# Minibinder substitutions at the interface with DNA polymerase III subunit chi

The target is DNA polymerase III subunit chi from Sphingomonadaceae.

Target sequence: MRVDFYQLSSDTAEVAIRKIATKACEKGERMLVVSADDAQLMRIDEALWAVEGSFLAHGPAGGPHQDRQPILLSDRTDPANGARLIALADGVWRDEALGFDRALLMFDEATVEAARVTWRGLDTAEGVERAYWRQDGGKWIKAA

Starting binder sequence: GPELTKEDEERLKKFEEELEKIFKEKIKRPYAVDIKGPGAIAKISPKGDQVMLKVGPEASDELKEKAIEIMEKYGYEVEEISPGRVYAFRKDQ

Computed backbone of the complex, before any changes:
């Protein structure tokens, strides 16, 4: 499994997740988006609606059709939609993310120290690959 | 492909036309058909098996009700997942 560490700078977490969700939906890949902040989940909902030219079907966890949603918005790590891709939008690492094929940790200045601890902690985790991404001129560049 | 018959294509075209009559503008995109109106947008998946509808405060309740009515007429199972946010799936898909 793979963990991608996204250092937020010019994009907000919501914008970065919108870009990733667009690519995931083009590939037919399902996504779970996790935040403990309800206001952030609302901003992610709005960002997904704002995308022209892509069908980014999404909804909150707990609904009767949650198992059909290509993108599920949740405060928990339960992949009720069958997602194998998890995005940790609030920059808070959750060990349950290691049960996915790919995890994305969206971190900023407020969460960078916790992200570094997580990075080092995964150094000895068997079967885990890590990558670190930063933005340069609006473009995501692999830096490690 | 084999998942979208000529009958399904014709049904989808009529559905899009009925929504366009109550909205104003249809925009065909590579991964969606957007049908836009004053303060509202419906997005239709390329295969026509899913529809999303967002209705903002400037759109009328009548527009939302008519859009849902059309979705049900064309075989969609419809859920308003929050105020002004509607999700629809085809029952036979």
């Amino acid at each position: 499994m793979r963990v991608d560490f996204y250092q937020l700078s010019s994009d907000t977490a919501e914008v970065a997740i919108r870009k990733i969700a667009t690519k995931a939906c083009e590939k037919g890949e399902r996504m779970l988006v996790v935040s403990a902040d309800d206001a952030q989940l609302m901003r992610i909902d709005e960002a997904l609606w704002a995308v022209e030219g892509s069908f980014l079907a999404h909804g909150p966890a707990g609904g009767p059709h949650q198992d059909r949603q290509p993108i599920l918005l949740s405060d928990r790590t339960d992949p009720a939609n069958g997602a194998r891709l998890i995005a940790l939008a609030d920059g808070v690492w959750r060990d349950e993310a290691l049960g996915f094929d790919r995890a994305l940790l969206m971190f900023d200045e407020a969460t960078v120290e916790a992200a570094r601890v997580t990075w080092r902690g995964l150094d000895t985790a068997e079967g885990v690959e890590r990558a670190y991404w930063r933005q340069d001129g609006g473009k995501w560049i692999k830096a490690a | 492909g084999p998942e979208l018959t000529k009958e399904d294509e014709e049904r989808l075209k009529k559905f899009e036309e009925e929504l366009e009559k109550i909205f104003k503008e249809k925009i065909k995109r590579p991964y969606a058909v957007d049908i836009k109106g004053p303060g509202a947008i419906a997005k239709i998946s390329p295969k026509g098996d899913q529809v999303m509808l967002k209705v903002g405060p400037e759109a009328s309740d009548e527009l939302k009700e008519k859009a849902i009515e059309i979705m049900e007429k064309y075989g969609y199972e419809v859920e308003e997942i929050s105020p002004g946010r509607v999700y629809a799936f085809r029952k036979d898909q």

All structures and binding effects described here are computed, and none is measured.

## The binder sheet and loops facing target F55 and R68

Carrying L53F+F89L, the modelled complex appears about as stable as the reference, meaning the best design so far, here the starting binder. Binder position 53, on strand 3, only grazes target W49 with either side chain. On strand 5, leucine rests against target R68 as phenylalanine does, suggesting that this contact does not require a ring. Neither substitution is kept.

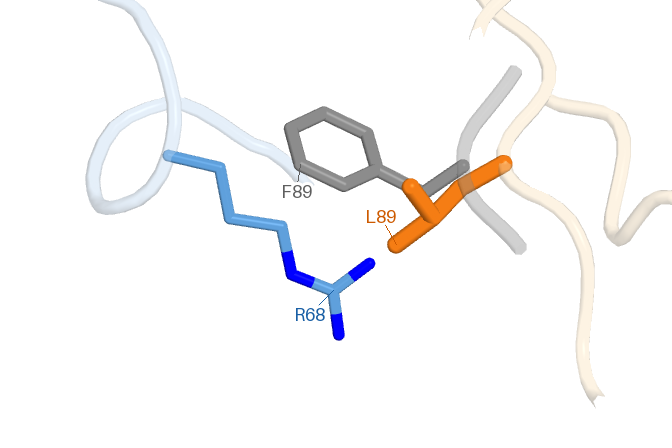
Binder F89L is shown beside target R68, with the old side chain gray, the new one orange and the target blue. Throughout, dashed lines are the polar contacts of just the one model drawn; some don't hold up in repeat predictions, and the text doesn't count them.

Consider Y31T+Y87M. Predicted affinity is neither appreciably raised nor lowered, so the reference stays. In a binder loop, Y31 lies against target E26, whereas threonine hydrogen-bonds to the backbone of target G53. On strand 5, Y87 packs against target A57 and Q69, while methionine only brushes target H58 and Q69. The new bond may offset the looser packing.

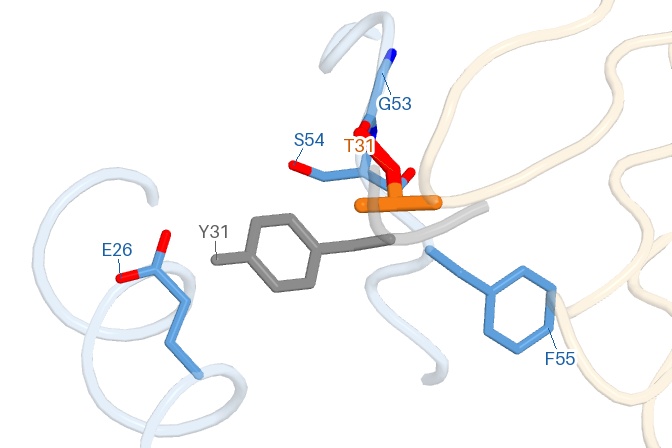
Binder Y31T is shown with target E26, G53, S54 and F55.

When K43F+F89Q is introduced, the complex is predicted to be weaker, and the pair is dropped. In the reference, K43 on binder strand 2 lies against target W49 and F55, an arrangement suited to lysine's long aliphatic stem, and F89 meets target R68. The variant cannot be placed reliably, so its contacts are unknown and neither substitution can be singled out.

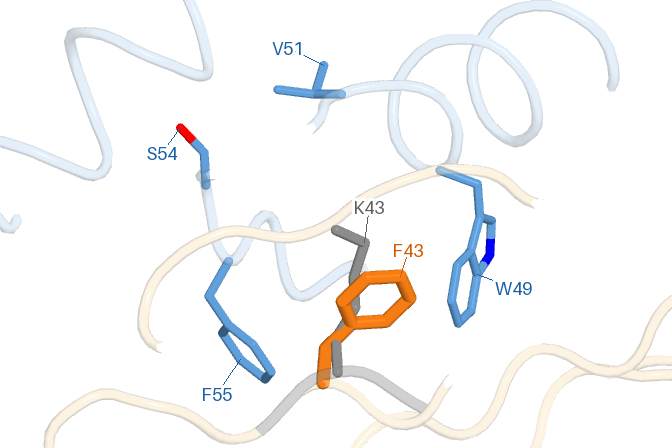
Binder K43F, overlaid on the earlier design's pose, is shown with target W49, V51, S54 and F55.

Computed affinity following P30M+Q50M turns out essentially unchanged, and neither is retained. Binder loop residue P30 skims target G53, and methionine there finds no lasting contact. On strand 3, methionine packs against target F55 as Q50 does, plausibly because both side chains are long, unbranched and flexible.

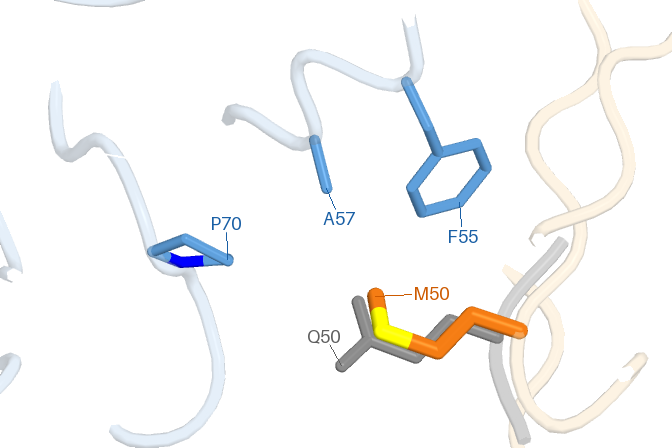
Binder Q50M is shown with target F55, A57 and P70.

The modelled interface after I41L+Y87F is plausibly more stable, and this variant becomes the reference. Binder I41, on strand 2, touches target W49, but leucine makes no persistent contact in this model. Without the hydroxyl, the binder's ring at 87 shifts from target A57 and Q69 to R68 and Q69, and binder E77 gains a hydrogen bond to target H65. This rearrangement may help, although the two substitutions' contributions are not separated.

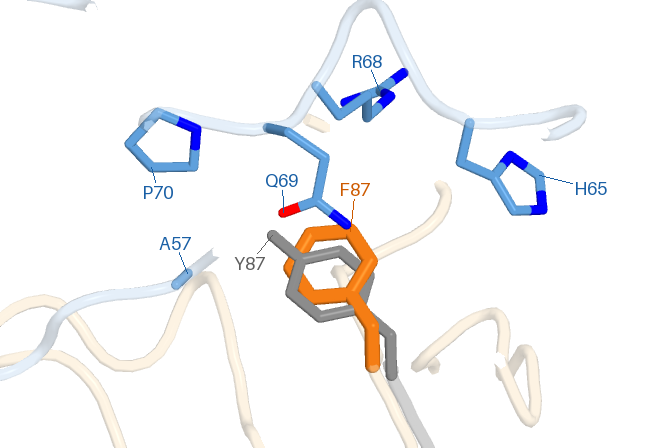
Binder Y87F is shown with target A57, H65, R68, Q69 and P70.

## The target's helical residues and adjoining loops

With S45M+Q93D, the binder is predicted to bind more weakly than the reference and is set aside. Binder loop position 45 contacts target F55 as either serine or methionine, but binder M52 loses its packing against target L56, perhaps because the larger side chain crowds the region. At the binder's C terminus, aspartate gives up the faint contact between Q93 and target R68, despite its complementary charge.

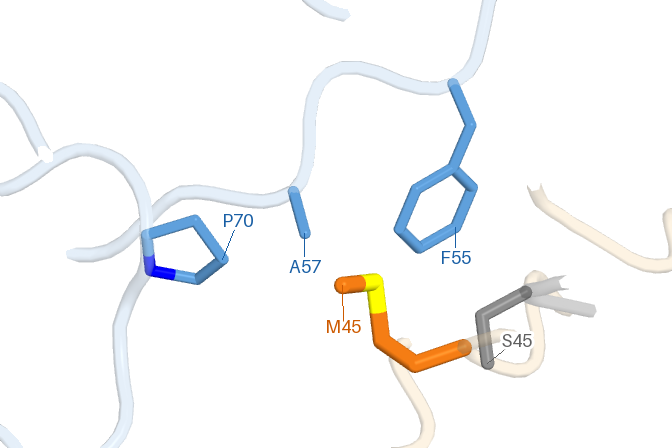
Binder S45M is shown with target F55, A57 and P70.

Carrying R85Y alone, the modelled complex appears less stable, so arginine is retained. On binder strand 5, R85 forms a salt bridge with target E46 and lies against target W49. Tyrosine keeps the W49 contact and adds packing and hydrogen bonds with target H58. Binder Y31 also gains a backbone hydrogen bond to target F55. These additions apparently do not compensate for removing a positive charge beside an acidic helix.

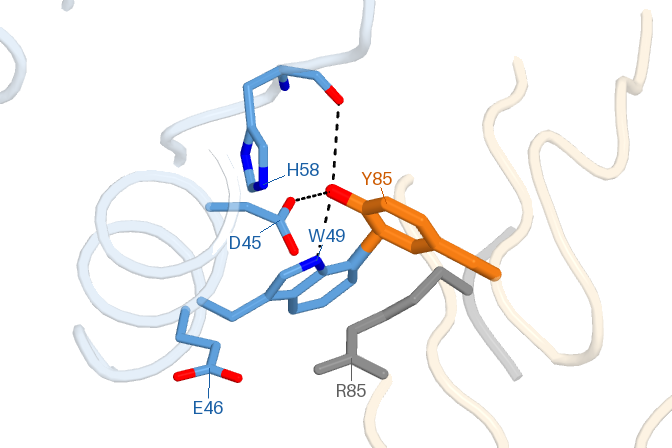
Binder R85Y is shown with target D45, E46, W49 and H58.

For F89L+Q93S, predicted affinity is about level with the reference, which stands. Binder F89 now contacts target H65 and R68, and leucine keeps only R68, while serine at 93 loses a marginal contact with that arginine. Elsewhere, binder A32 gains a backbone hydrogen bond to target G53 and binder E77 loses its bond to target H65. Leucine again seems tolerated at 89.

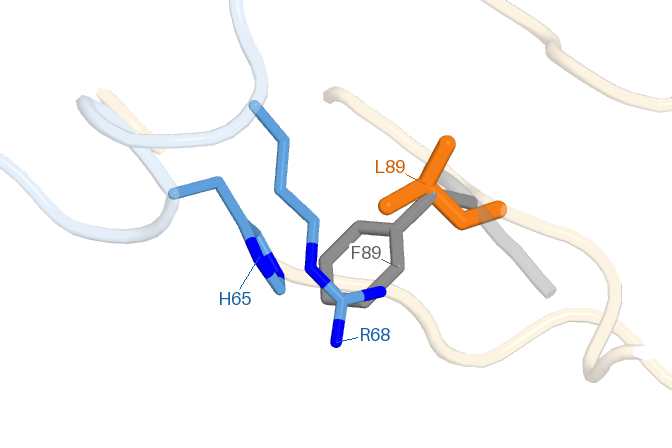
Binder F89L is shown with target H65 and R68.

When M52E+E58A is introduced, the predicted complex is weaker, and the variant is discarded. Binder M52, on strand 3, nestles among target W49, F55, L56 and A57, whereas binder E58 sits in a loop without sustained target contact. No dependable pose emerges for the variant. Placing a carboxylate in this hydrophobic patch is the likelier cause, though it is not tested alone.

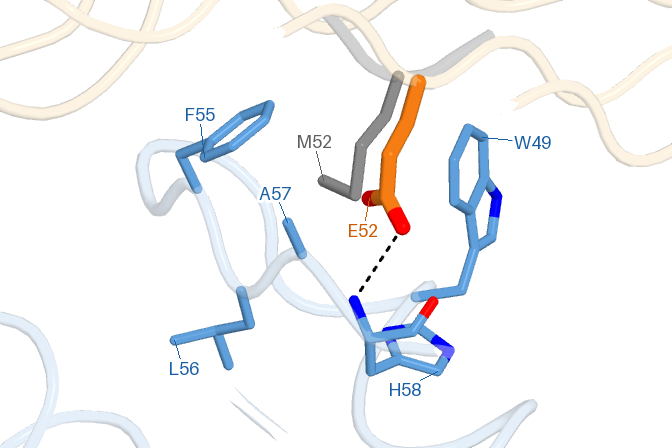
Binder M52E is shown with target W49, F55, L56, A57 and H58.

## The periphery and the target loop around G53

Predicted affinity following A32D+E77G turns out much the same, and the reference is unchanged. At binder loop position 32, aspartate contacts target F55 as alanine does. Glycine at 77, on strand 4, removes both the packing and the hydrogen bond with target H65, which suggests that these interactions are dispensable.

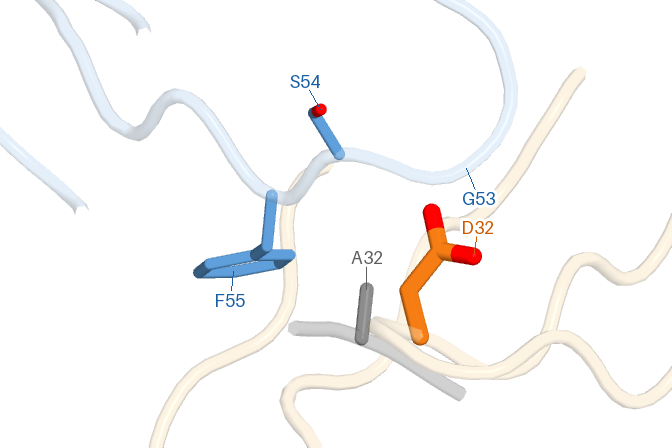
Binder A32D is shown with target G53, S54 and F55.

After R90S, the computed interface is plausibly more stable, and serine is carried forward. Binder R90, on strand 5, only grazes target R68, and serine makes no regular target contact. Binder Y31 gains packing against target S54, while binder K43 loses a hydrogen bond to the backbone of target V51. Relief of repulsion between the arginines is one possible explanation, but the contacts do not establish it.

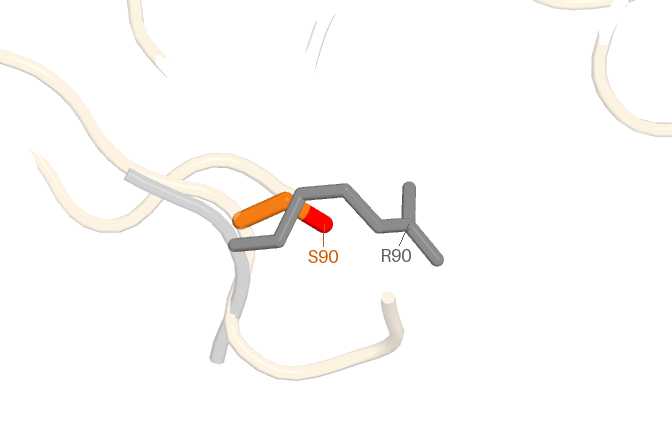
Binder R90S is shown, with no target residue near enough to be drawn.

With F23L+Y31K, the binder is predicted to bind far more strongly and becomes the new reference. Binder position 23, in helix 1, stays clear of the target with either residue. At 31, tyrosine's contact with target S54 gives way to lysine's with target G53. Binder A32 now packs against G53 and forms a backbone hydrogen bond with it, and binder D34 meets target E52. The salt bridge from binder R29 to target E52 is lost, as is the bond from binder E77 to target H65. A better-seated binder loop may explain the gain, but neither substitution can take sole credit.

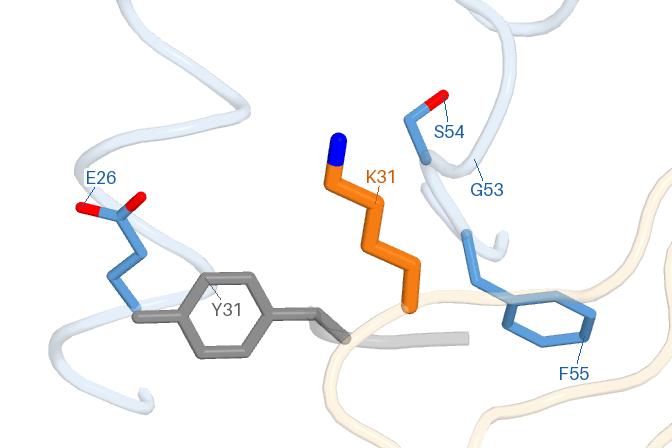
Binder Y31K is shown with target E26, G53, S54 and F55.

Carrying L41I+Q50H, the modelled complex appears far less stable, and both are rejected. In the current reference, binder L41 packs against target W49, and the restored isoleucine does too. Histidine at binder position 50 likewise preserves glutamine's contact with target F55. The contacts therefore leave the large drop unexplained.

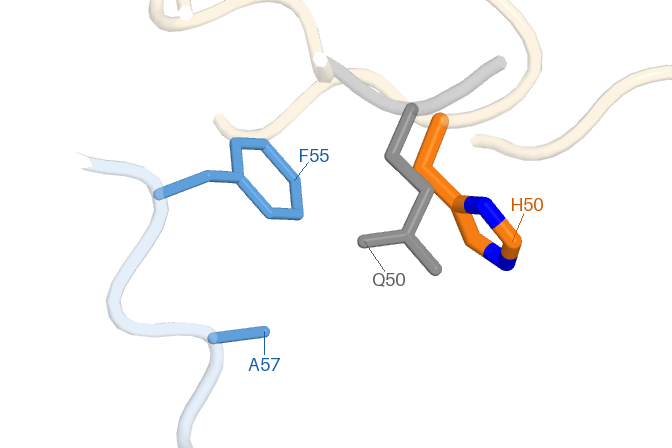
Binder Q50H is shown with target F55 and A57.

Consider A32K+I44V. Predicted affinity is sharply lowered, and the reference stays. Lysine at binder position 32 forms a salt bridge with target E52 but forfeits alanine's backbone bond to target G53 and its packing against G53 and F55. Binder K31 also leaves G53. Position 44, on binder strand 2, has only a glancing contact with target F55 either way, so displacement of the loop is the more plausible cause.

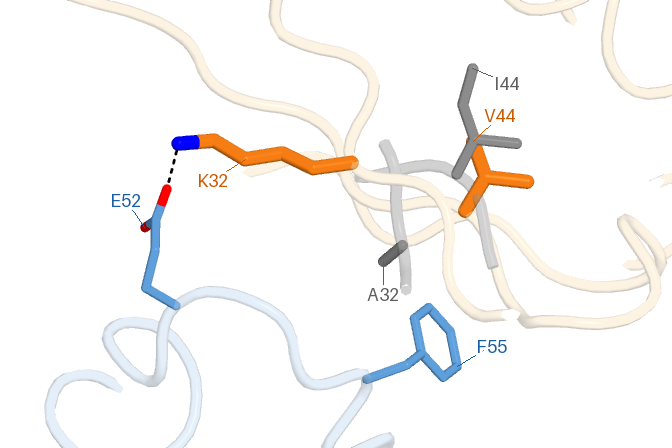
Binder A32K+I44V is shown with target E52 and F55, with the old binder overlaid on the new pose.

## Binder strands 4 and 5 and the approach to strand 1

When I81L+F89P is introduced, the complex is predicted to be much weaker, and the pair is not adopted. On binder strand 4, I81 lightly touches target H58, G59, P60 and P64, while leucine brushes target P64 and Q69. Proline replaces binder F89's packing against target H65 and R68 with a faint R68 contact. Lacking a backbone NH, proline may also disrupt strand 5, although its effect is not isolated.

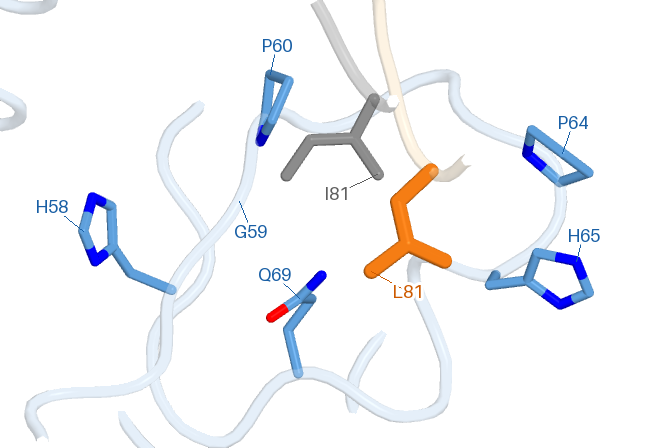
Binder I81L is shown with target H58, G59, P60, P64, H65 and Q69.

Computed affinity following A32S+F89H turns out about unchanged, so the reference holds. Serine at binder position 32 preserves alanine's contacts with target G53 and F55, including the backbone bond, and adds a hydrogen bond to the backbone of target S54. Histidine at 89 only skims target R68. Either the effects cancel or this packing by binder F89 matters little.

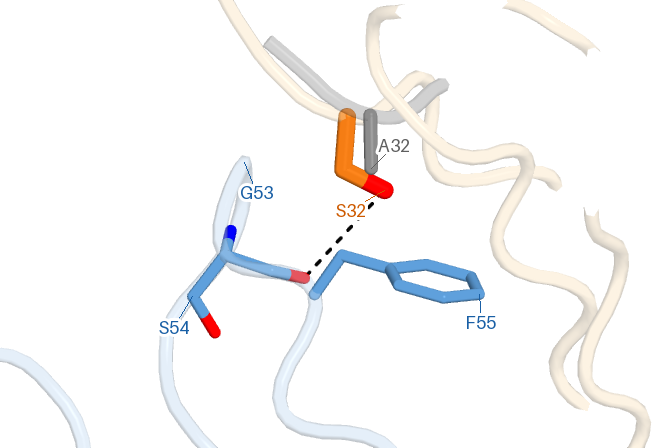
Binder A32S is shown with target G53, S54 and F55.

The modelled interface after D34L+Q50N is plausibly far less stable, and the variant is dropped. Binder D34, on strand 1, contacts target E52 and hydrogen-bonds to the backbone of target G53, which a leucine side chain cannot do. Asparagine shortens the binder side chain at 50 that reaches target F55. Either change could matter, but the variant's position on the target is too uncertain to show new contacts.

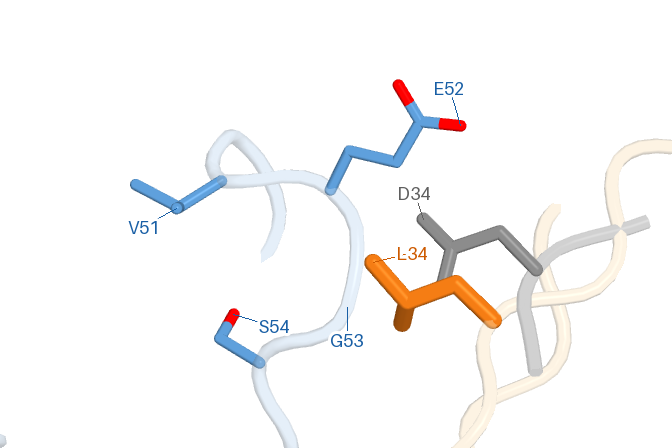
Binder D34L, overlaid on the earlier design's pose, is shown with target V51, E52, G53 and S54.

## The resulting design and the target's preferences

The best design carries F23L+Y31K+I41L+Y87F+R90S. Its predicted binding is far stronger than that of the starting binder, and its interface is modelled with confidence.

Final binder sequence: GPELTKEDEERLKKFEEELEKILKEKIKRPKAVDIKGPGALAKISPKGDQVMLKVGPEASDELKEKAIEIMEKYGYEVEEISPGRVFAFSKDQ

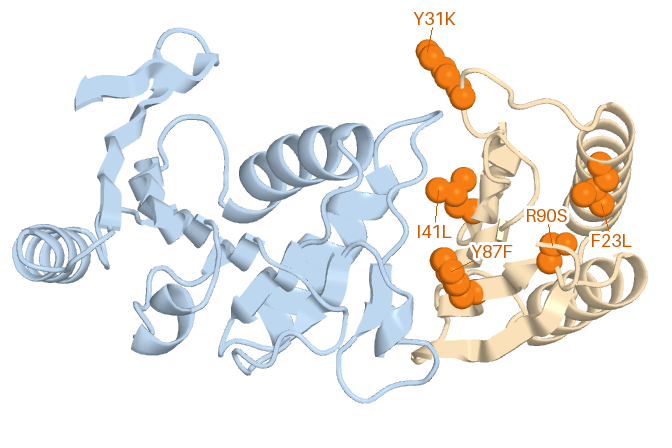
The whole final complex is shown with the target pale blue, the binder pale orange and side chains that differ from the start as orange spheres.

The predictions favor a binder that covers target W49 and F55 with hydrophobic M52 and L41, the aliphatic stem of K43, and a flexible side chain at 50, either glutamine or methionine. They favor positive charge opposite target D45 and E46, supplied by binder R85 and K54, with direct support from substitution only for R85. At target G53, the preferred arrangement has binder K31 packed close, a small residue at 32 (alanine or serine) making a backbone hydrogen bond, and D34 providing a polar partner. On binder strand 5, F87 rests against target A57, position 89 tolerates phenylalanine, leucine or histidine near target R68, and serine is preferred to arginine at 90.

The clearest change to avoid is tyrosine in place of binder R85. Paired substitutions also argue, less conclusively, against glutamate at binder position 52, lysine at 32, leucine at 34, phenylalanine at 43, methionine at 45, histidine or asparagine at 50, and proline or glutamine at 89.